# Fitting a minibinder to a DUF192 protein

A phenylalanine sits in a loop of the DUF192 domain-containing protein from Gilvimarinus, with a second phenylalanine next door and a tryptophan on another loop. This surface is the target for a 94-residue minibinder.

Target sequence: MKCLQASWQRGGNRVAHSRLMYADTYWLRLRGLLARPAPGAAEALCIEPCSSVHMFFMRYALDIVYLDRAGAIIKIASHLQPWRLSQCWGAHRVLEFRAGEVASLGLQVGDVCVDGG

Starting binder sequence: DEEEFVEYVREVFEEFAEELRKKFGYEVEIEETEDGIGVYISGSLVAVYMIEKKRPLYLNGLRHLIEDPEKREKVNEEIRKIFLKYKKKIEEKQ

The two are predicted to dock like this:
């Protein structure tokens, strides 16, 4: 699984930092089988390309962040509960944070994710 | 009763899984929890039965098997059509 550091920009200013763990085929297979803990502080599972999330077989809620191709947040689904669905027209990348982490980082719609920064 | 019906759904999902194995040659697994029954194609969840909602649902999966989005969409469409037969069996029993 590839891990990248990312900065969040708002009006040219860095407002947050996170660590993105890019999902690969192995990670997607193991997610439901291992009952893995939620991502840690400032960590997100990144799925690309992706515009929807299902929470089937999950044991905890997540904060879901939808990014367009430019890396801008276009929707946030906070505290998405187990056995629920969410989707975002126009999304290209999905980030899965532990529930409440989007608020902890101060992220909002319009913030831009810059990988490597 | 609910427990007996869930066992029926499990049997129907086994029939669905066997058709997928025969038609596509995929590895197909079924997993069950107190909340639902899922059908996986090589680790990708493609169908679920939600016990509380009493609802069978197809999910567009196969990201690990088919990288090309157009090809993936066509395969999901074909499997979804197969799933509809089994969904109908479940719904008619309800």
């Amino acid at each position: 699984m590839k891990c990248l550091q990312a900065s969040w920009q708002r009006g040219g200013n860095r407002v947050a930092h996170s660590r993105l763990m890019y999902a690969d085929t192995y990670w997607l297979r193991l997610r439901g089988l291992l009952a893995r803990p939620a991502p840690g502080a400032a960590e997100a599972l990144c799925i690309e390309p992706c515009s929807s999330v299902h929470m089937f077989f999950m044991r905890y809620a997540l904060d879901i962040v939808y990014l367009d191709r430019a890396g801008a947040i276009i929707k946030i689904a906070s505290h998405l509960q187990p056995w629920r669905l969410s989707q975002c027209w126009g999304a290209h990348r999905v980030l899965e944070f532990r529930a409440g982490e989007v608020a902890s980082l101060g992220l909002q719609v319009g913030d831009v994710c810059v990988d490597g920064g | 009763d609910e427990e007996e019906f869930v066992e029926y759904v499990r049997e129907v999902f086994e029939e669905f899984a066997e058709e997928l194995r025969k038609k596509f040659g995929y590895e197909v697994e079924i997993e069950e929890t107190e909340d639902g029954i899922g059908v996986y194609i090589s680790g990708s969840l493609v169908a679920v039965y939600m016990i509380e909602k009493k609802r069978p649902l197809y999910l567009n999966g196969l990201r690990h098997l088919i990288e090309d989005p157009e090809k993936r969409e066509k395969v999901n469409e074909e499997i979804r059509k197969i799933f509809l037969k089994y969904k109908k069996k479940i719904e008619e029993k309800q």

Every structure and every effect on binding described here comes from computation, with nothing measured in the lab.

The first phenylalanine is target Phe56, which starts out surrounded by binder Leu45, Val48, Met50 and Leu59. Its aromatic companions on the target are Phe57 and Trp83. Each mutant makes one or more changes to the baseline, meaning the best binder so far.

## 1. Leu45→Phe

Q: What happens when Leu45→Phe puts a ring on the binder's third strand?

A: Predicted binding is reduced. Leu45 rests against target Phe56 and Phe57, whereas the mutant cannot be placed with confidence. Aromatic rings often pack well together, but a larger, stiffer side chain may not fit this spot. The baseline keeps its leucine.

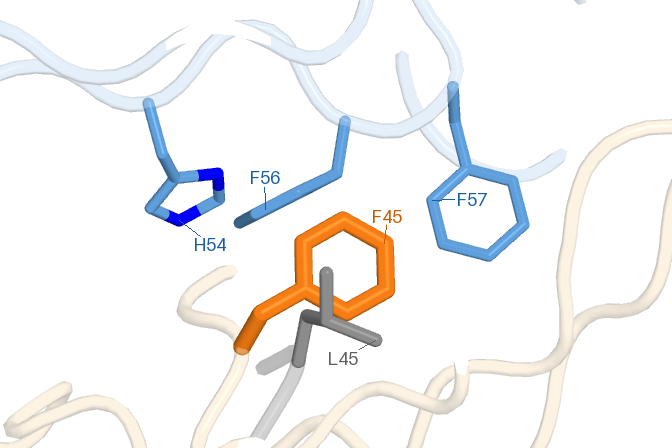
Leu45→Phe, with the old side chain in gray, the new one in orange, and target His54, Phe56 and Phe57 in blue. Each close-up shows one of several predicted models, with close polar atoms joined by dashes; only those that persist from model to model count as bonds in the text.

## 2. Leu45→Glu/Met50→Ala/Arg80→Glu

Q: How does the binder fare with Leu45→Glu/Met50→Ala/Arg80→Glu?

A: Predicted affinity is much lower, and no reliable complex emerges. Leu45 and Met50, both on the third strand, touch target Phe56 in the baseline, while third-helix Arg80 has no steady partner on the target. Adding charge and removing hydrophobic bulk beside the ring could both be costly, though their effects cannot be separated.

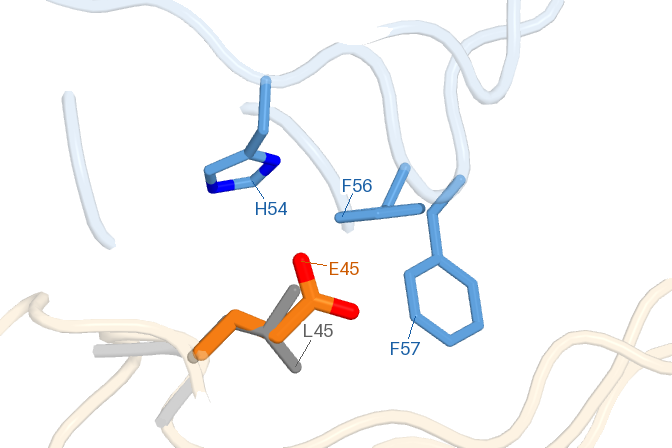
Leu45→Glu, laid onto the baseline pose, near target His54, Phe56 and Phe57.

## 3. Asp35→Asn/Leu59→Phe

Q: What comes of two loop changes, Asp35→Asn/Leu59→Phe?

A: The pair reduces predicted binding. In the baseline, Asp35 lies against target Trp83, and Leu59 against target His54 and Phe56. The new ring may crowd that space, but the mutant's position is uncertain and the lost charge could also matter.

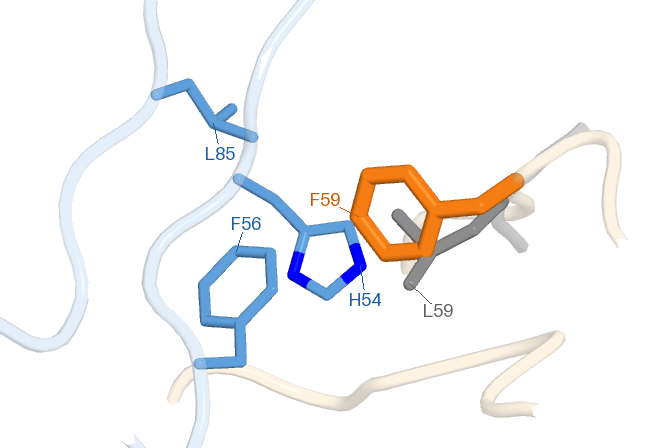
Leu59→Phe beside target His54, Phe56 and Leu85.

## 4. Met50→Asp/Arg63→Leu/Leu84→Glu

Q: Where does Met50→Asp/Arg63→Leu/Leu84→Glu leave the design?

A: Predicted affinity is lower, with no dependable arrangement of the chains. Arg63, on the binder's second helix, normally touches target Leu28 and Cys50 and hydrogen-bonds to the backbone of target Pro49. A leucine side chain cannot make that bond, and Asp50 would bring charge next to target Phe56. Either could contribute, as could replacing third-helix Leu84, although it lacks a steady target contact.

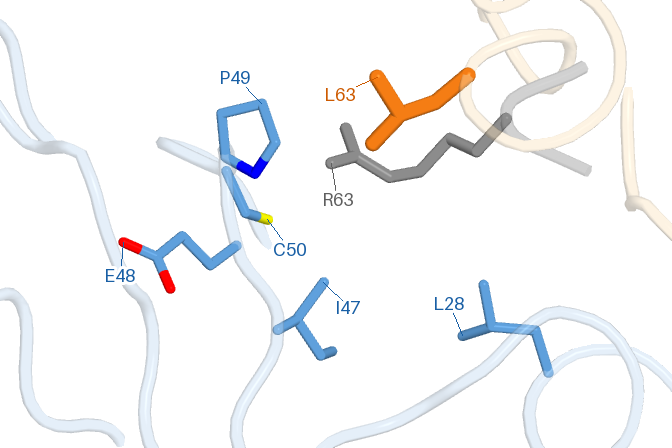
Arg63→Leu, overlaid on the baseline pose, with target Leu28, Ile47, Glu48, Pro49 and Cys50.

## 5. Glu31→Ser/Leu59→Ala/Arg63→Ser

Q: What if Glu31→Ser/Leu59→Ala/Arg63→Ser shortens three side chains?

A: Predicted binding is sharply reduced. Glu31, on the first strand, only grazes target Leu33 and Phe57, but Leu59 and Arg63 make fuller contacts, including target Phe56 and Leu28 respectively. The mutant finds no convincing position, perhaps because its short side chains leave gaps.

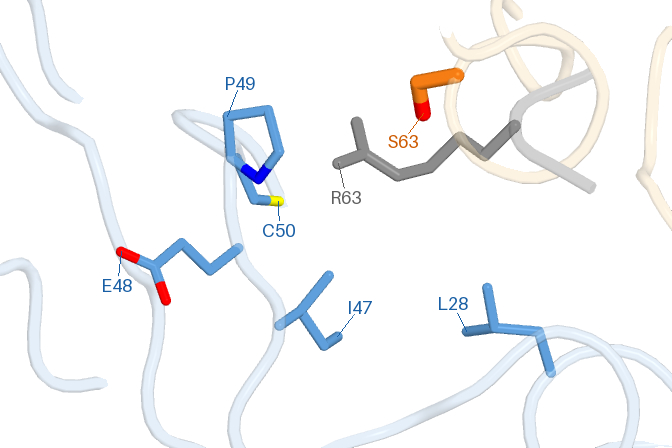
Arg63→Ser, set on the baseline pose, near target Leu28, Ile47, Glu48, Pro49 and Cys50.

## 6. Glu31→Ala/Val48→Lys/His64→Glu

Q: Glu31→Ala/Val48→Lys/His64→Glu redistributes charge. With what effect?

A: Predicted affinity falls far below the baseline. Third-strand Val48 ordinarily meets target Phe56 and Trp83, and second-helix His64 meets target Thr25 and Arg29, while Glu31 is peripheral. Burying lysine among aromatic rings is a plausible penalty, but with three changes and no trustworthy pose, the cause stays open.

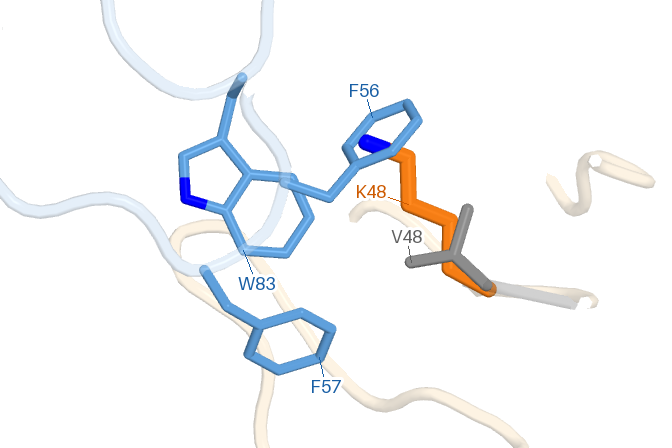
Val48→Lys, superimposed on the baseline pose, with target Phe56, Phe57 and Trp83.

## 7. Leu57→Glu/Glu78→Gln

Q: How does Leu57→Glu/Glu78→Gln compare with the baseline?

A: Its predicted binding is greatly reduced, and its placement is unclear. Binder Leu57, on the fourth strand, just brushes target Phe56 and Leu85, and third-helix Glu78 makes no lasting target contact. Such light contacts do not explain so large a loss. Glutamate may be unwelcome in the leucine's nonpolar surroundings.

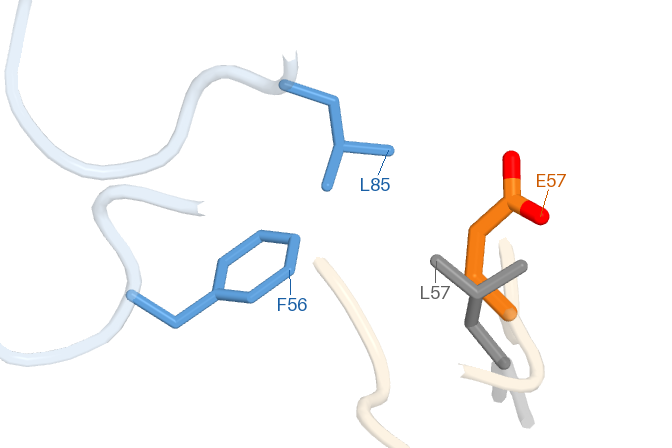
Leu57→Glu next to target Phe56 and Leu85.

## 8. Asp35→Ile/Met50→Phe

Q: What do the hydrophobic replacements Asp35→Ile/Met50→Phe do?

A: They leave predicted affinity much lower. Asp35 and Met50 contact target Trp83 and Phe56 respectively, and their replacements cannot be located reliably. Both newcomers are chemically reasonable neighbours for aromatic rings, so shape may be the problem, whether a branched residue in the loop or a rigid ring on the strand.

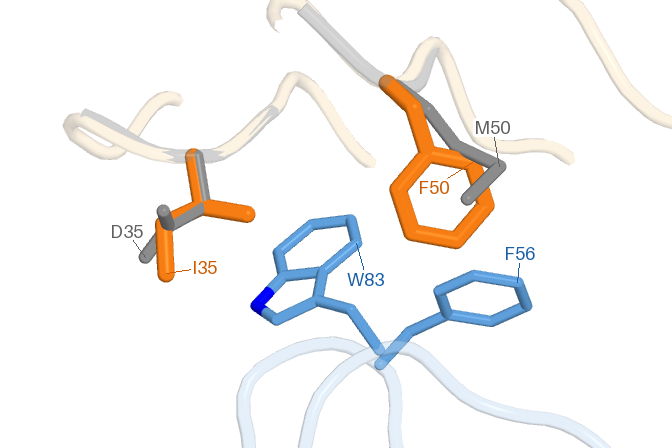
Asp35→Ile/Met50→Phe, laid onto the baseline pose, beside target Phe56 and Trp83.

## 9. Thr33→Met

Q: What does Thr33→Met do on the binder's first strand?

A: This single change strongly reduces predicted binding. Thr33 sits against target Phe57, and with methionine there the complex is no longer well defined. Threonine is short and branched near the backbone, a shape that suits strands, and a longer chain may lack room. The starting design remains the baseline.

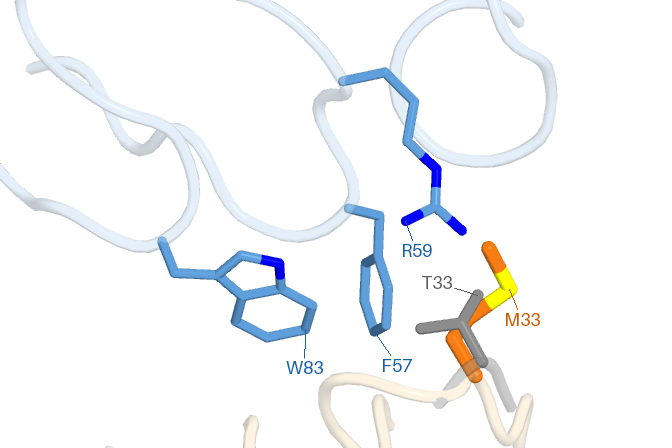
Thr33→Met with target Phe57, Arg59 and Trp83.

## 10. Tyr40→Phe

Q: Tyr40→Phe removes a hydroxyl group from the second strand. What follows?

A: Predicted binding is improved. Tyr40 hardly reaches target Phe57, whereas Phe40 settles against it. Without a polar hydroxyl to accommodate, the ring can probably sit more snugly on this nonpolar surface. The mutant becomes the baseline.

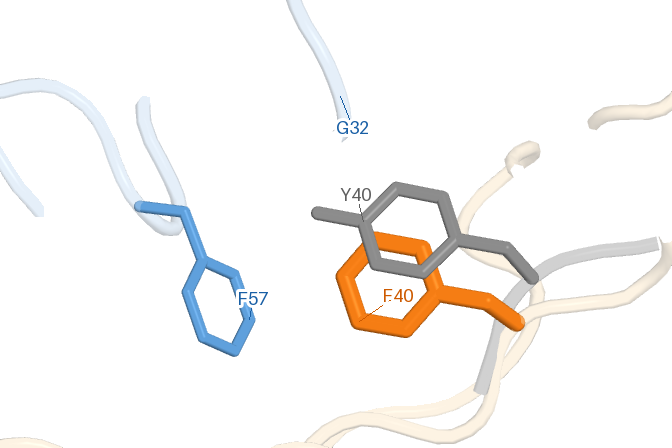
Tyr40→Phe near target Gly32 and Phe57.

## 11. Gly36→Ile/Phe40→Trp

Q: What happens when Gly36→Ile/Phe40→Trp enlarges two second-strand residues?

A: Predicted affinity is far lower, and no clear binding geometry appears. In the baseline, Gly36 skims target Trp83 and Phe40 presses on target Phe57. Tryptophan may be too large, or the glycine position may have no space for a side chain. Neither change is kept.

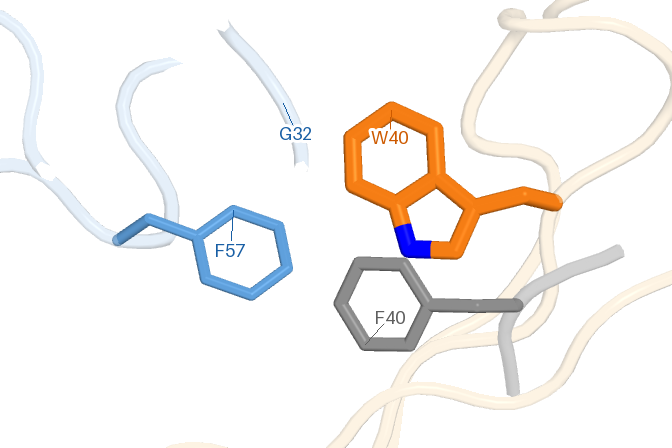
Phe40→Trp alongside target Gly32 and Phe57.

## 12. Leu59→Ile

Q: How does the loop respond to a swap of isomers, Leu59→Ile?

A: Predicted binding is essentially unchanged. Leucine touches target His54 and Phe56, while isoleucine retains only Phe56, suggesting that this position's contact with His54 is dispensable. Leu59 stays in the baseline.

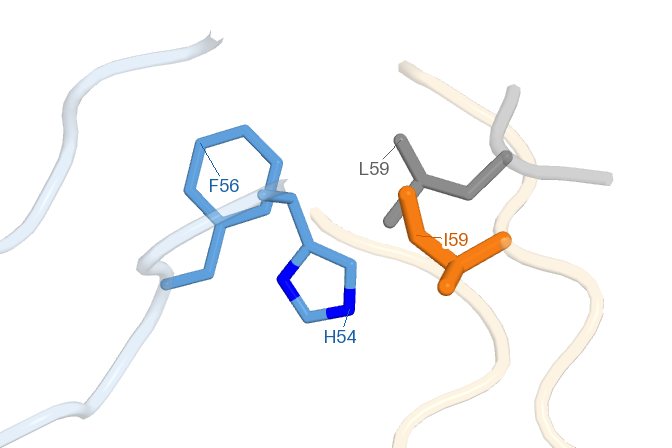
Leu59→Ile with target His54 and Phe56.

## 13. Glu31→Met

Q: What is the effect of Glu31→Met, which takes a charge off the first strand?

A: Predicted affinity stays about level. Glu31 grazes target Phe57, and Met31 makes similarly faint contact with target Leu33 and Phe57. Binder Phe40 also gains packing against target Leu33, but with no evident benefit, and the change is not carried forward.

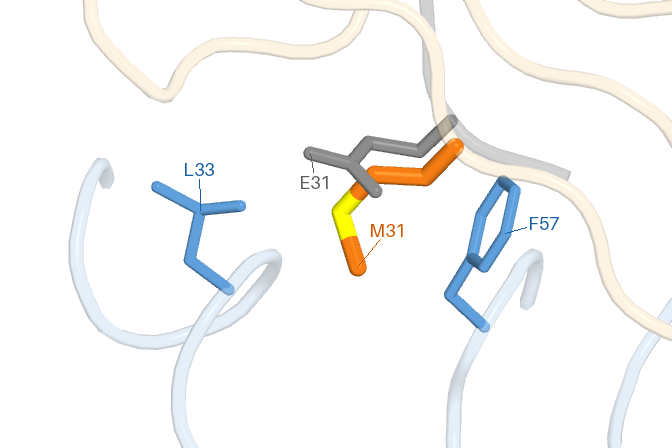
Glu31→Met beside target Leu33 and Phe57.

## 14. Glu31→Phe/Asp35→Arg

Q: What if Glu31→Phe/Asp35→Arg replaces two acidic residues?

A: Predicted affinity is higher. Phe31 lies against target Leu33 and Phe57, where glutamate had only a glancing contact, and binder Phe40 also reaches Leu33. Arg35 keeps the loop's contact with target Trp83. The ring plausibly fills out a hydrophobic patch, and arginine often pairs well with tryptophan, but neither change is isolated here. Both enter the baseline.

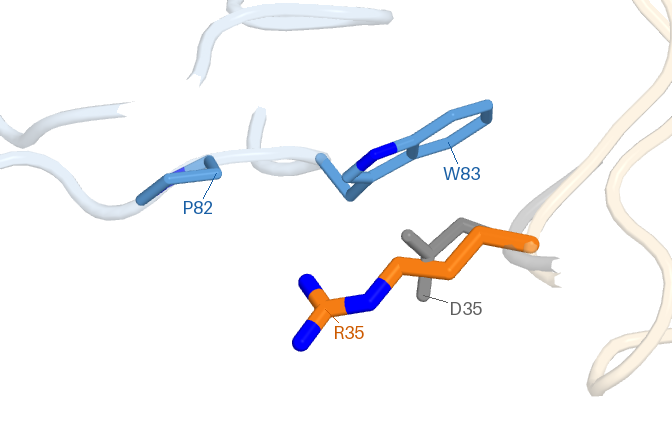
Asp35→Arg next to target Pro82 and Trp83.

## 15. Thr33→Asn/Gly38→Ser/Leu59→Thr

Q: How does the more polar set Thr33→Asn/Gly38→Ser/Leu59→Thr fare?

A: Predicted binding is heavily reduced. In the baseline, Thr33 rests on target Phe57, second-strand Gly38 lightly touches the same ring, and Leu59 meets target His54 and Phe56. Extra polar groups may suit this aromatic patch poorly, though the mutant gives no reliable structure to check. The baseline stands.

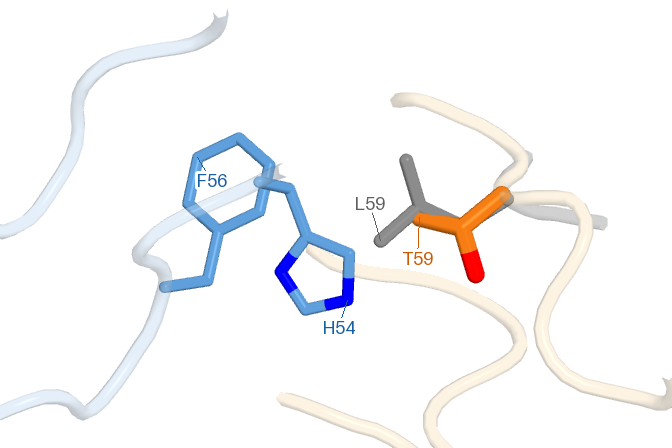
Leu59→Thr, overlaid on the baseline pose, with target His54 and Phe56.

## 16. Phe31→Tyr/Ser44→Leu/Met50→Ile

Q: What results from three strand changes, Phe31→Tyr/Ser44→Leu/Met50→Ile?

A: Together they improve predicted binding, and all are kept. Tyr31 holds on to target Leu33 and trades target Phe57 for Leu30. On the third strand, Leu44 reaches target Leu28, where serine had no steady contact, and Ile50 takes over methionine's place on target Phe56. Wider coverage of the target's leucines may explain the gain.

Other contacts shift too. Binder Arg63 leaves target Leu28 and Ile47, binder His64 moves from target Thr25 to Leu28, and binder Leu65 picks up Thr25. Binder Arg35 also comes near the like charge of target Arg84.

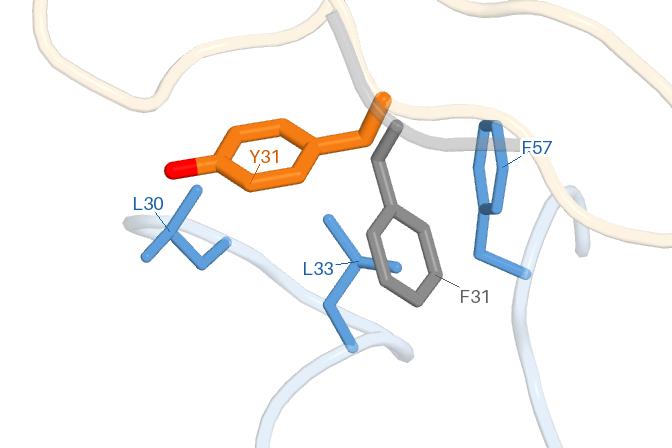
Phe31→Tyr with target Leu30, Leu33 and Phe57.

## 17. Ile50→Met

Q: What happens when Ile50→Met restores the original residue?

A: Predicted affinity is much the same. Both side chains touch target Phe56, and methionine also reaches target Trp83. This suggests that the previous gain comes from Tyr31, Leu44 or both. The baseline retains Ile50.

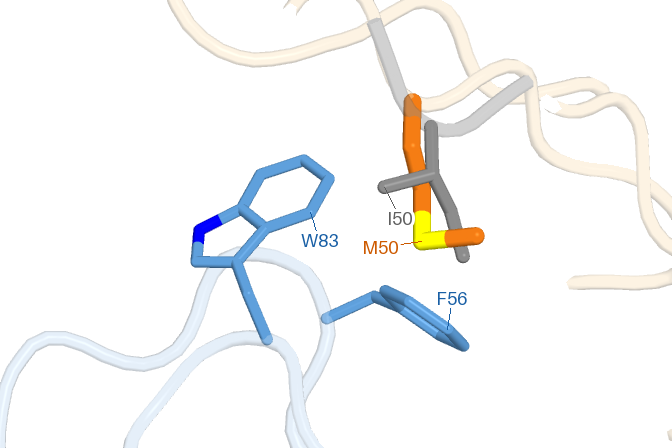
Ile50→Met near target Phe56 and Trp83.

## 18. Ile37→Met/Leu59→Ile

Q: How does the combination Ile37→Met/Leu59→Ile perform?

A: Predicted binding is improved, and both changes join the baseline. Binder residue 37, on the second strand, only brushes target Phe57 before and after. Ile59 again keeps target Phe56 and loses His54. Binder Val48 also loses target Trp83, and binder Leu57 loses target Phe56, so the contacts do not explain the gain. Leu59→Ile alone is neutral on an earlier baseline, which hints at a role for Met37 without establishing it.

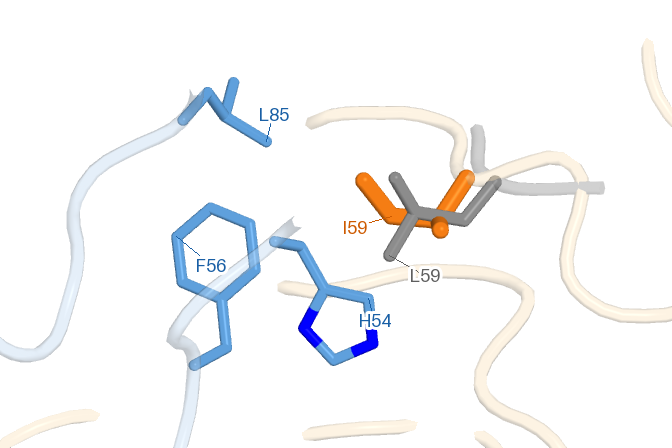
Leu59→Ile beside target His54, Phe56 and Leu85.

## The resulting design

Mutant 18 is the best overall, with predicted binding greatly improved over the start. It carries Glu31→Tyr/Asp35→Arg/Ile37→Met/Tyr40→Phe/Ser44→Leu/Met50→Ile/Leu59→Ile, and its interface is modelled with confidence.

Final binder sequence: DEEEFVEYVREVFEEFAEELRKKFGYEVEIYETERGMGVFISGLLVAVYIIEKKRPLYINGLRHLIEDPEKREKVNEEIRKIFLKYKKKIEEKQ

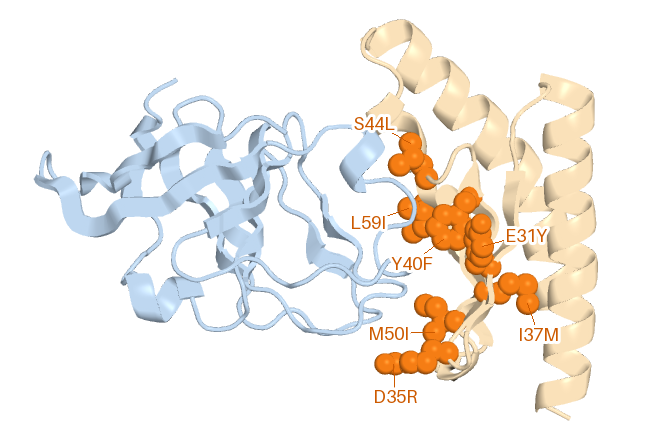
The whole final complex, with the target in pale blue, the binder in pale orange, and side chains that differ from the start as orange spheres.

## What this target wants

The predictions favor medium-sized nonpolar side chains around target Phe56, supplied here by binder Leu45, Val48, Ile50 and Ile59. Methionine serves about as well at binder position 50, and leucine is comparable at 59 when that swap is made alone. Every mutant with a ring, a charge or an alanine at one of these four positions has lower predicted affinity, although only Leu45→Phe is tested by itself.

Rings are favored over target Leu30, Leu33 and Phe57. Binder position 40 does better with phenylalanine than tyrosine, and an aromatic residue at 31 features in two improved mutants. Nearby, the predictions favor compact threonine at binder position 33 over methionine. Mutants that replace binder Gly36 or Gly38, or introduce Trp40 or Glu57, fare poorly, though always alongside other changes.

Around this core, binder Leu44 and His64 cover target Leu28, binder Leu65 meets target Thr25, and binder Arg35 lies on target Trp83. Hydrogen bonds link binder Arg63 to target Ser52, and the backbone of binder Ser42 and Gly43 to target Arg29 and Leu30 respectively. Overall, the predictions favor extending nonpolar contact across the target's leucines while keeping charge and extra bulk away from its Phe56.